The target is an SH3 domain-containing protein from a Rhodobiaceae bacterium, and the binder is an antibody Fv, a heavy and a light variable domain. Every structure and every effect on binding described here is computed, not measured in a laboratory. Residues are numbered sequentially along each chain, not by an antibody numbering scheme.

Target sequence: MIRTAIPIRPHTWLIAAMLFAAAALLPSGPAHACACCGTYRVINVESWDVLNVRSGPGVSYQIIETLAPDDGCIVRTGERKGNWVRIMAKGITGWVNRKYLQWVP

Starting design, heavy chain then light chain: VH: QVQLVQSGAEVKKPGSSVKVSCKASGGSLSSQGGVISWVRQAPGQGLEWMGGINTILDITNYAQKFQGRVTITADESTSTAYMELSSLRSEDTAVYYCARLDTGGIFDVWGQGTTVTVSS VL: DIQMTQSPSSVSTSVGDRVTITCRASQDISDDLAWYQQKPGKAPKLLIYDADTLQSGVPSRFSGSGSGTDFTLTISTLQPEDFATYYCQQNKSRPYTFGGGTKVDIK

Predicted complex (target, then binder):
Amino acid sequence: MIRTAIPIRPHTWLIAAMLFAAAALLPSGPAHACACCGTYRVINVESWDVLNVRSGPGVSYQIIETLAPDDGCIVRTGERKGNWVRIMAKGITGWVNRKYLQWVP
Amino acid sequence: QVQLVQSGAEVKKPGSSVKVSCKASGGSLSSQGGVISWVRQAPGQGLEWMGGINTILDITNYAQKFQGRVTITADESTSTAYMELSSLRSEDTAVYYCARLDTGGIFDVWGQGTTVTVSS
Amino acid sequence: DIQMTQSPSSVSTSVGDRVTITCRASQDISDDLAWYQQKPGKAPKLLIYDADTLQSGVPSRFSGSGSGTDFTLTISTLQPEDFATYYCQQNKSRPYTFGGGTKVDIK
């Protein structure tokens, strides 16, 4: 609604209040105030350490990338074996232990 | 597939220093996770973590017991990490291992070890 | 510091026997425990991480169990190549600490 409906009666501020309340409930627009909502972030990695991304589901697989302790915008691709899950981050696909991931609504 | 190769055995006098090298094969230290740690083992004894270096974040971390005597460094151009232990005592006689530290503190790749003997 | 108390310190046993090694942490470490095998003159080798997950290439006769403070490494049917010293290690917090080791002698 581009137009504000302003009746002559004393209910005008109630309509504006309803529109304001509805606007307050709207998700952020294309300006991406929530650029990494609905993804994972790194947790349980100490500040001096990195999260190793492996080519397969286990410590025996080659390290192909690293993530910082506070990295976000991590997407799970759906594959898993045990506690290892496949992810996409930094333009690369690999595997991490899910104990190092936290969902960010 | 990844190998860590350490420098050879050393015999040292008390009060001197020793510097042990650990070269990664197959790429730079950073391309292999970037975290190299040092663990020592005195004769007939268990394993003791000394500290490590994260070459990606350029952060060094020392076990409190060794703080002030150990210096851990790395040279990415030669893919080599170093551990220097100063003010050597006979109790420092041990095999010194470098190891790659996986996320969260798991030692997944080990060097062959370097025997350091401290005797007068 | 988290102390790791490992027992027994040694065991003499025969090929084919079941061997059980225990490790106790001085505080709750969840499942942040690894097991290593070390043969004389060699570096340790990772066997198990996250208390119960076998490293690739480790025979299925090795298994780990436990959480919290009490952990067990079991060799179900000892083989001649299993003669070694075994160490547990906590990776919950720095400094990373090891148990005192269990020497398994085949006799």

In the starting model, the heavy chain sits over the target loop around W48. V35 in CDR-H1, N54, L57, I59 and N61 in CDR-H2, and L101 in CDR-H3 all lie against that tryptophan, and N54 also hydrogen-bonds to its backbone. The rest of CDR-H3 runs along the target stretch from V50 to R54. Heavy T103 is the busiest residue there: its side chain hydrogen-bonds to the backbone of V50 and N52, and its own backbone bonds to Y100. Heavy D102 and D108 both form salt bridges with R54. The light chain holds the other side, with Y49 on V59 and W84, D32 and D50 paired with K99, and R94 paired with E46. This is the first working design.

The first variant makes two swaps in CDR-H3: R to F at position 100 and T to V at position 103, both heavy. R100 rests on target I63 with its positive charge close to that of R54, while T103 makes the hydrogen bonds just described and also contacts V45, V50, L51 and Y100. Target binding is predicted to be greatly diminished, and the working design stays. The model no longer places the antibody with confidence, so there are no new contacts to interpret. Valine cannot replace threonine's side-chain hydrogen bonds, which may contribute, but the two swaps are not separated.

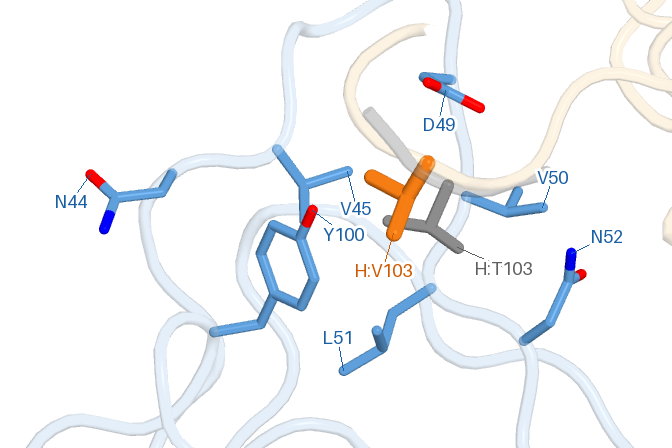
Close-up of heavy T103V, with the old side chain in gray, the new one in orange and target residues including V50, L51, N52 and Y100 in blue. Here and below, any dashes link polar atoms that lie close in one sampled model; some don't hold up in repeat predictions, and the text doesn't count them.

Next come N to H at heavy position 61 and S to A at light position 56. N61, in CDR-H2, lies against target W48; S56, in CDR-L2, sits at the margin near S60. The variant carrying both is predicted to match the working design in binding the target, and neither swap is carried forward. H61 still rests on W48 and A56 stays marginal near S60. The unchanged contacts fit the unchanged prediction.

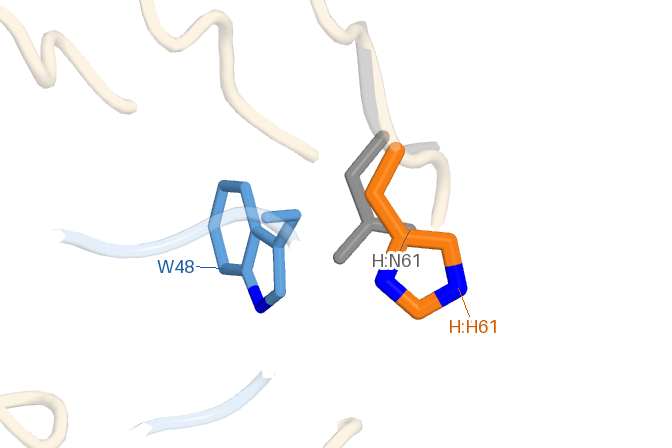
Close-up of heavy N61H beside target W48.

The third variant changes L to P at heavy position 57. This CDR-H2 leucine lies against target W48 and V50. The computed effect on the binder's hold on the target is a much looser one, so L57 stays. Once again the model offers no trustworthy placement. Proline is more rigid than leucine and restricts the backbone, so it may disturb the loop's shape, though without a reliable pose that remains a guess.

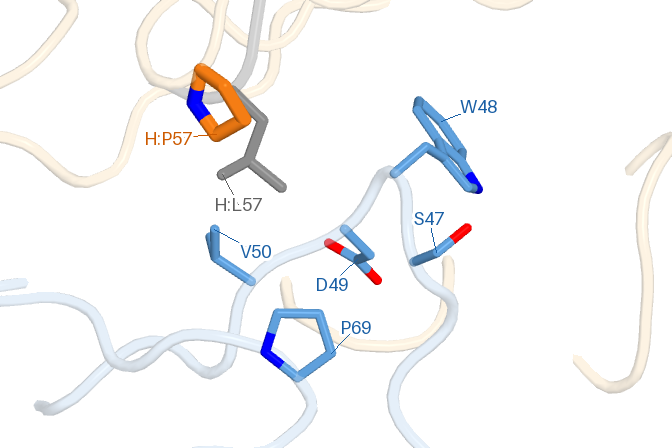
Close-up of heavy L57P, with target residues including W48, V50 and P69.

One position earlier in the same loop, I changes to T at heavy position 56. The isoleucine rests on target T66. Target binding is predicted to be preserved, and the working design does not change. T56 keeps only marginal contact with V50 and T66. Threonine is smaller and more polar than isoleucine, so the loss of contact is unsurprising; its lack of consequence suggests that I56 contributes little.

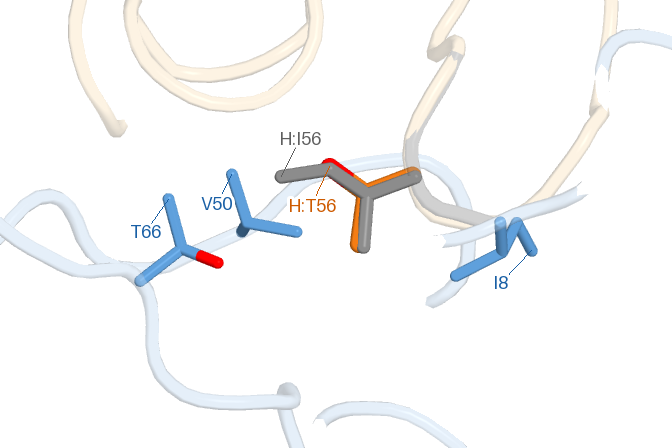
Close-up of heavy I56T, with the old binder laid onto the new pose, near target I8, V50 and T66.

The next variant pairs S to L at heavy position 31 with Y to L at light position 49. S31, in CDR-H1, is at the fringe near target I63. Light Y49 is a framework residue with a larger role: it lies on V59 and W84, and its side chain hydrogen-bonds to W84 and to the backbone of V59. The variant is predicted to underperform the working design in binding the target, and both swaps are dropped. L31 remains at the fringe. L49 still touches V59 but loses W84 and both hydrogen bonds, and heavy D108 loses its contact with V59. Leucine has neither the ring nor the hydroxyl of tyrosine, a likely reason, although the swaps were made together.

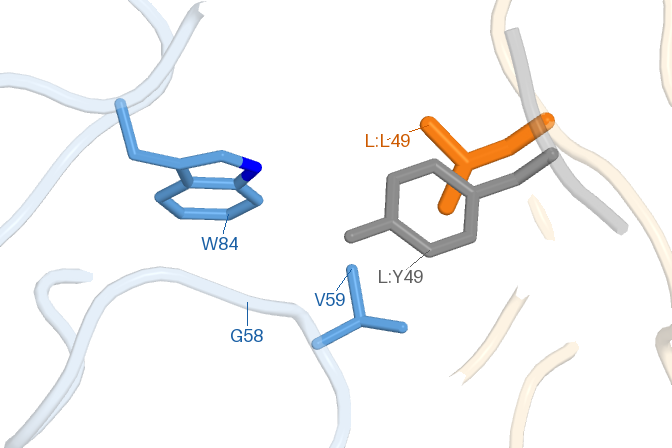
Close-up of light Y49L, with target G58, V59 and W84.

In CDR-H3, G changes to A at heavy position 104. The glycine's backbone hydrogen-bonds to target D49. The computed effect on the binder's hold is again much looser, and G104 is kept. The confident pose is lost, from the addition of a single methyl group. Perhaps there is no room for a side chain here, or the loop needs glycine's flexibility; the model does not say which.

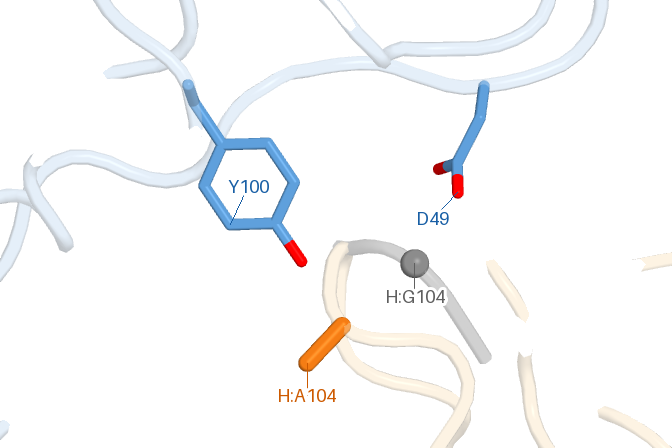
Close-up of heavy G104A, with target D49 and Y100.

The next swap is V to I at heavy position 35, in CDR-H1, where the valine lies against target W48. Target binding is predicted to be enhanced, and I35 is carried into the working design. The isoleucine keeps W48 and also reaches D49. The likely reason is size: one more carbon gives a greasy side chain slightly more surface to bury.

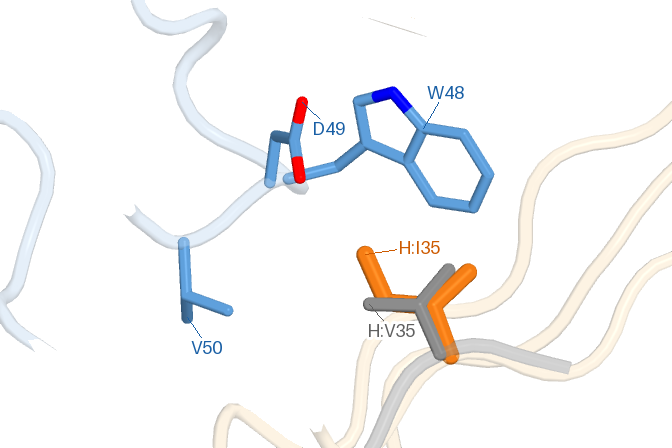
Close-up of heavy V35I, with target W48, D49 and V50.

Built on that design, the next variant combines G to A at heavy position 34 with L to R at heavy position 57. G34 has no steady contact with the target, and L57 lies on W48 and V50. The variant is predicted to outperform the working design in binding the target, so both swaps are carried forward. A34 now rests on V50, and the R57 side chain hydrogen-bonds to the backbone of S47. Some contacts disappear: I35 leaves D49, framework W49 leaves W48, and I56 leaves T66. The new hydrogen bond and the small nonpolar contact may outweigh those losses, but the credit cannot be divided between the two swaps.

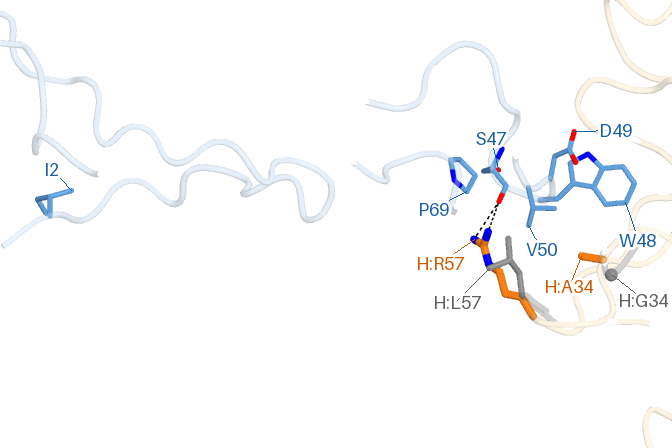
Close-up of heavy G34A and L57R, with target residues including S47, W48 and V50.

Light position 49 comes up again, this time alone, with Y to K. The tyrosine still has its hydrogen bonds to W84 and the V59 backbone, along with its contacts on both residues. The computed effect on the binder's hold is a far looser one, and Y49 stays. K49 touches V59 only. Heavy W49 regains W48, but heavy D108 loses V59 and light Q55 loses S60. Lysine, like leucine before it, lacks the aromatic ring that lies against W84, which is probably part of the cost.

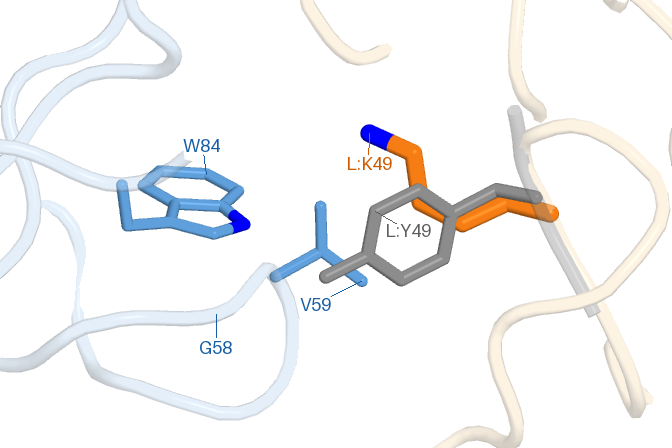
Close-up of light Y49K, with target G58, V59 and W84.

The next variant changes D to A at heavy position 102. This CDR-H3 aspartate hydrogen-bonds to target N52 and forms a salt bridge with R54. Target binding is predicted to be enhanced, and A102 joins the working design. A102 itself has only marginal contact with N52, R54 and V59. Its neighbor T103, however, gains hydrogen bonds to N52 from both its backbone and its side chain, and light D31 gains a salt bridge with K99. One inference is that the smaller residue lets T103 engage N52 more fully, while D108 still pairs with R54.

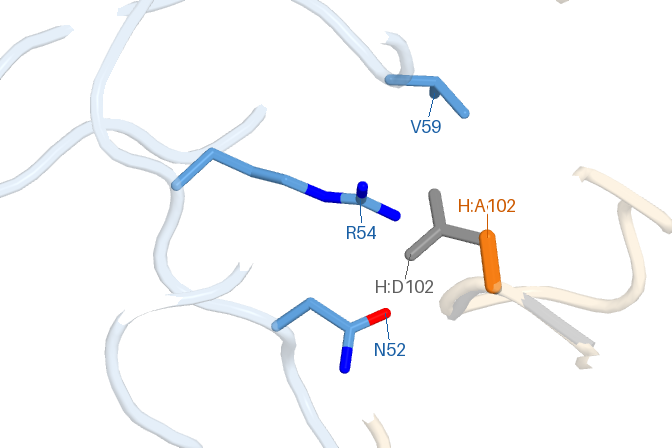
Close-up of heavy D102A, with target N52, R54 and V59.

Two heavy swaps follow: R to Q at position 57 and T to A at position 103. R57 holds the S47 backbone, and T103 now bonds to V50, N52 and Y100 while lying on L51 and Y100. The variant is predicted to fall far short of the working design in binding the target, and neither swap is kept. Q57 is only marginally near S47. A103 keeps L51, Y100 and its backbone bond to Y100, but loses every hydrogen bond to V50 and N52. Heavy A34, I59 and D108 each lose a contact as well, while I35 regains D49 and light Y96 gains W48. Alanine has no hydroxyl to hold the V50 to N52 stretch, a plausible main cause, though R57Q may share the blame.

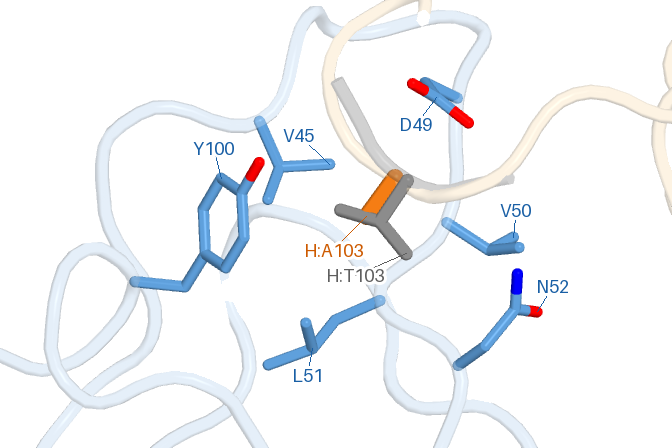
Close-up of heavy T103A, with target residues including V50, L51, N52 and Y100.

Attention shifts to CDR-L1, with I to V at light position 29 and D to N at light position 31. I29 has no steady contact with the target; D31 forms a salt bridge with K99. The computed effect on the binder's hold is neither tighter nor looser, and the working design stands. V29 still makes no steady contact, and N31 is only marginally near K99. Asparagine is neutral, so the salt bridge goes, but light D32 and D50 still pair with K99 and may cover for it.

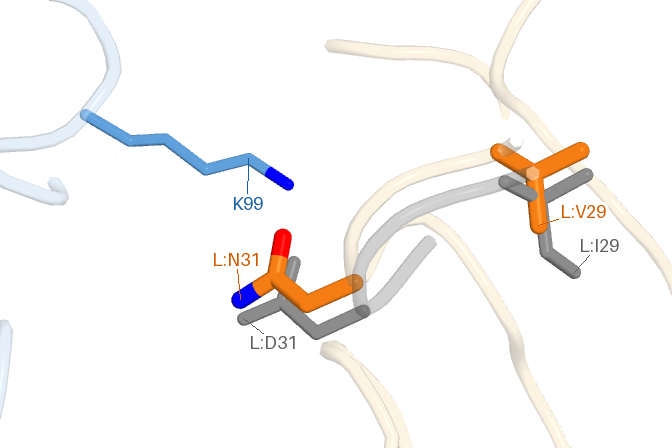
Close-up of light I29V and D31N, with target K99.

In CDR-H1, Q changes to N at heavy position 32. The glutamine sits at the edge of the interface, in slight contact with I63. Target binding is predicted to be preserved, and Q32 stays. N32 has the same slight contact. The two side chains carry the same amide and differ by one carbon, at a place where little touches the target.

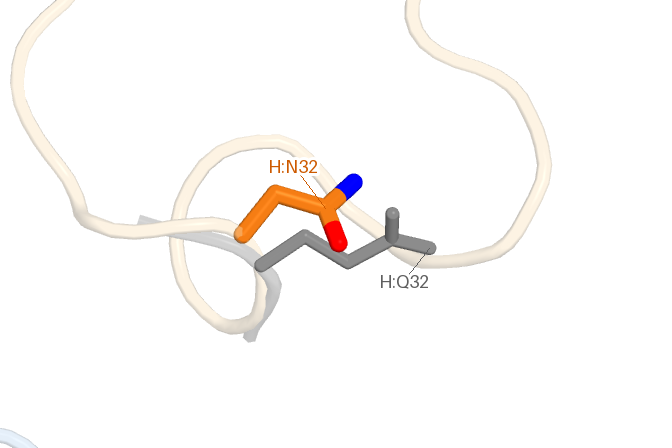
Close-up of heavy Q32N, with no target residue close enough to be drawn.

Now D to N at light position 31 is tried by itself, removing the side chain that pairs with K99. This variant is predicted to match the working design in binding the target, so D31 is retained. N31 again has only marginal contact with K99. With no second swap to confuse matters, the D31 salt bridge looks dispensable while its neighbors remain.

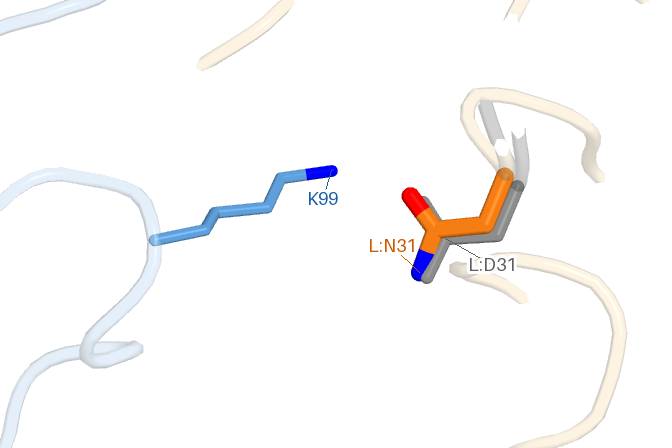
Close-up of light D31N, with target K99.

The same D31 swap is then joined by S to N at light position 30, a residue with no steady contact with the target. The computed effect on the binder's hold is neither tighter nor looser, and neither swap is adopted. N30 finds no steady contact, and N31 behaves as before. A larger polar side chain at position 30 apparently does not reach the target.

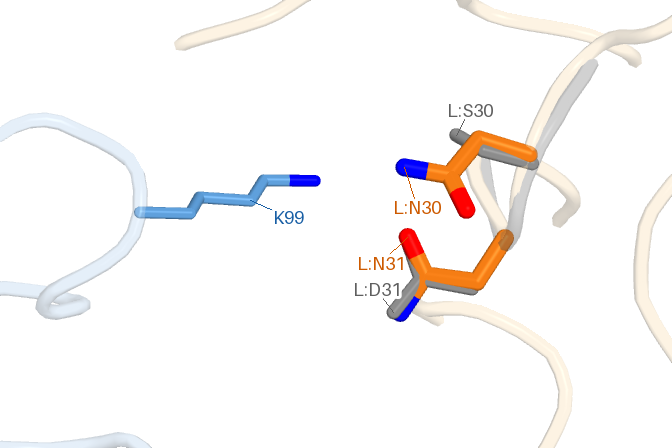
Close-up of light S30N and D31N, with target K99.

Finally, D changes to Q at light position 32, where the aspartate pairs with K99. Target binding is predicted to be preserved, and D32 remains. Q32 makes no steady contact, and the salt bridge from D31 disappears too. Light D50 still pairs with K99, which may be why the loss has so little effect.

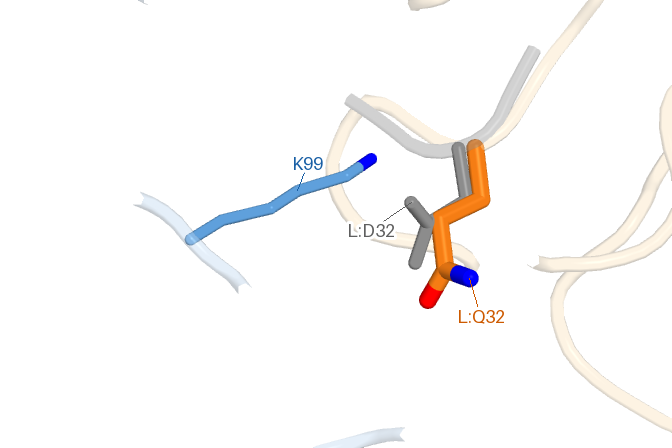
Close-up of light D32Q, with target K99.

The best design overall is therefore the one with G34A, V35I, L57R and D102A, all in the heavy chain. It is predicted to bind far better than the starting design, and its modelled interface is confident.

Final design, heavy chain then light chain: VH: QVQLVQSGAEVKKPGSSVKVSCKASGGSLSSQGAIISWVRQAPGQGLEWMGGINTIRDITNYAQKFQGRVTITADESTSTAYMELSSLRSEDTAVYYCARLATGGIFDVWGQGTTVTVSS VL: DIQMTQSPSSVSTSVGDRVTITCRASQDISDDLAWYQQKPGKAPKLLIYDADTLQSGVPSRFSGSGSGTDFTLTISTLQPEDFATYYCQQNKSRPYTFGGGTKVDIK

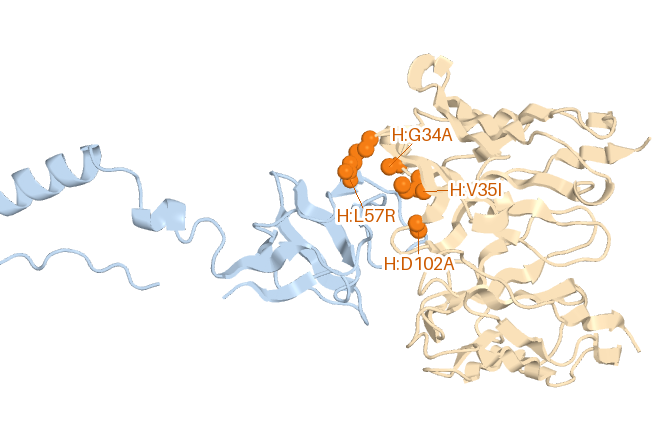
The whole final complex, with the target in pale blue, the binder in pale orange and the side chains that differ from the start as orange spheres.

What this target wants, as far as the predictions go, is a heavy chain that closes over W48 and a CDR-H3 that holds the V50 to N52 stretch. At heavy position 35 they favor a branched, greasy side chain, with isoleucine ahead of valine. At 57, arginine together with A34 improves on leucine, while proline alone is strongly disfavored.

Heavy T103 appears to be central. It carries the hydrogen bonds to V50 and N52, and both variants that replace it fall far behind, though each also carries another swap. G104 should stay glycine, since even alanine is predicted to cost a great deal. At 102, a small neutral alanine is favored over aspartate, even at the price of a salt bridge; D108 still pairs with R54, but was never varied.

On the light chain, position 49 calls for tyrosine, which combines an aromatic ring with hydrogen bonding at V59 and W84. Lysine alone is much worse there, and leucine is worse in a paired variant. Negative charge near K99 seems to be shared: D31 or D32 can be neutralized without a predicted penalty while D50 remains, but removing all three is untested. Changes at the fringe, such as heavy Q32N, have little predicted effect, so effort is better spent on the heavy-chain center and light Y49.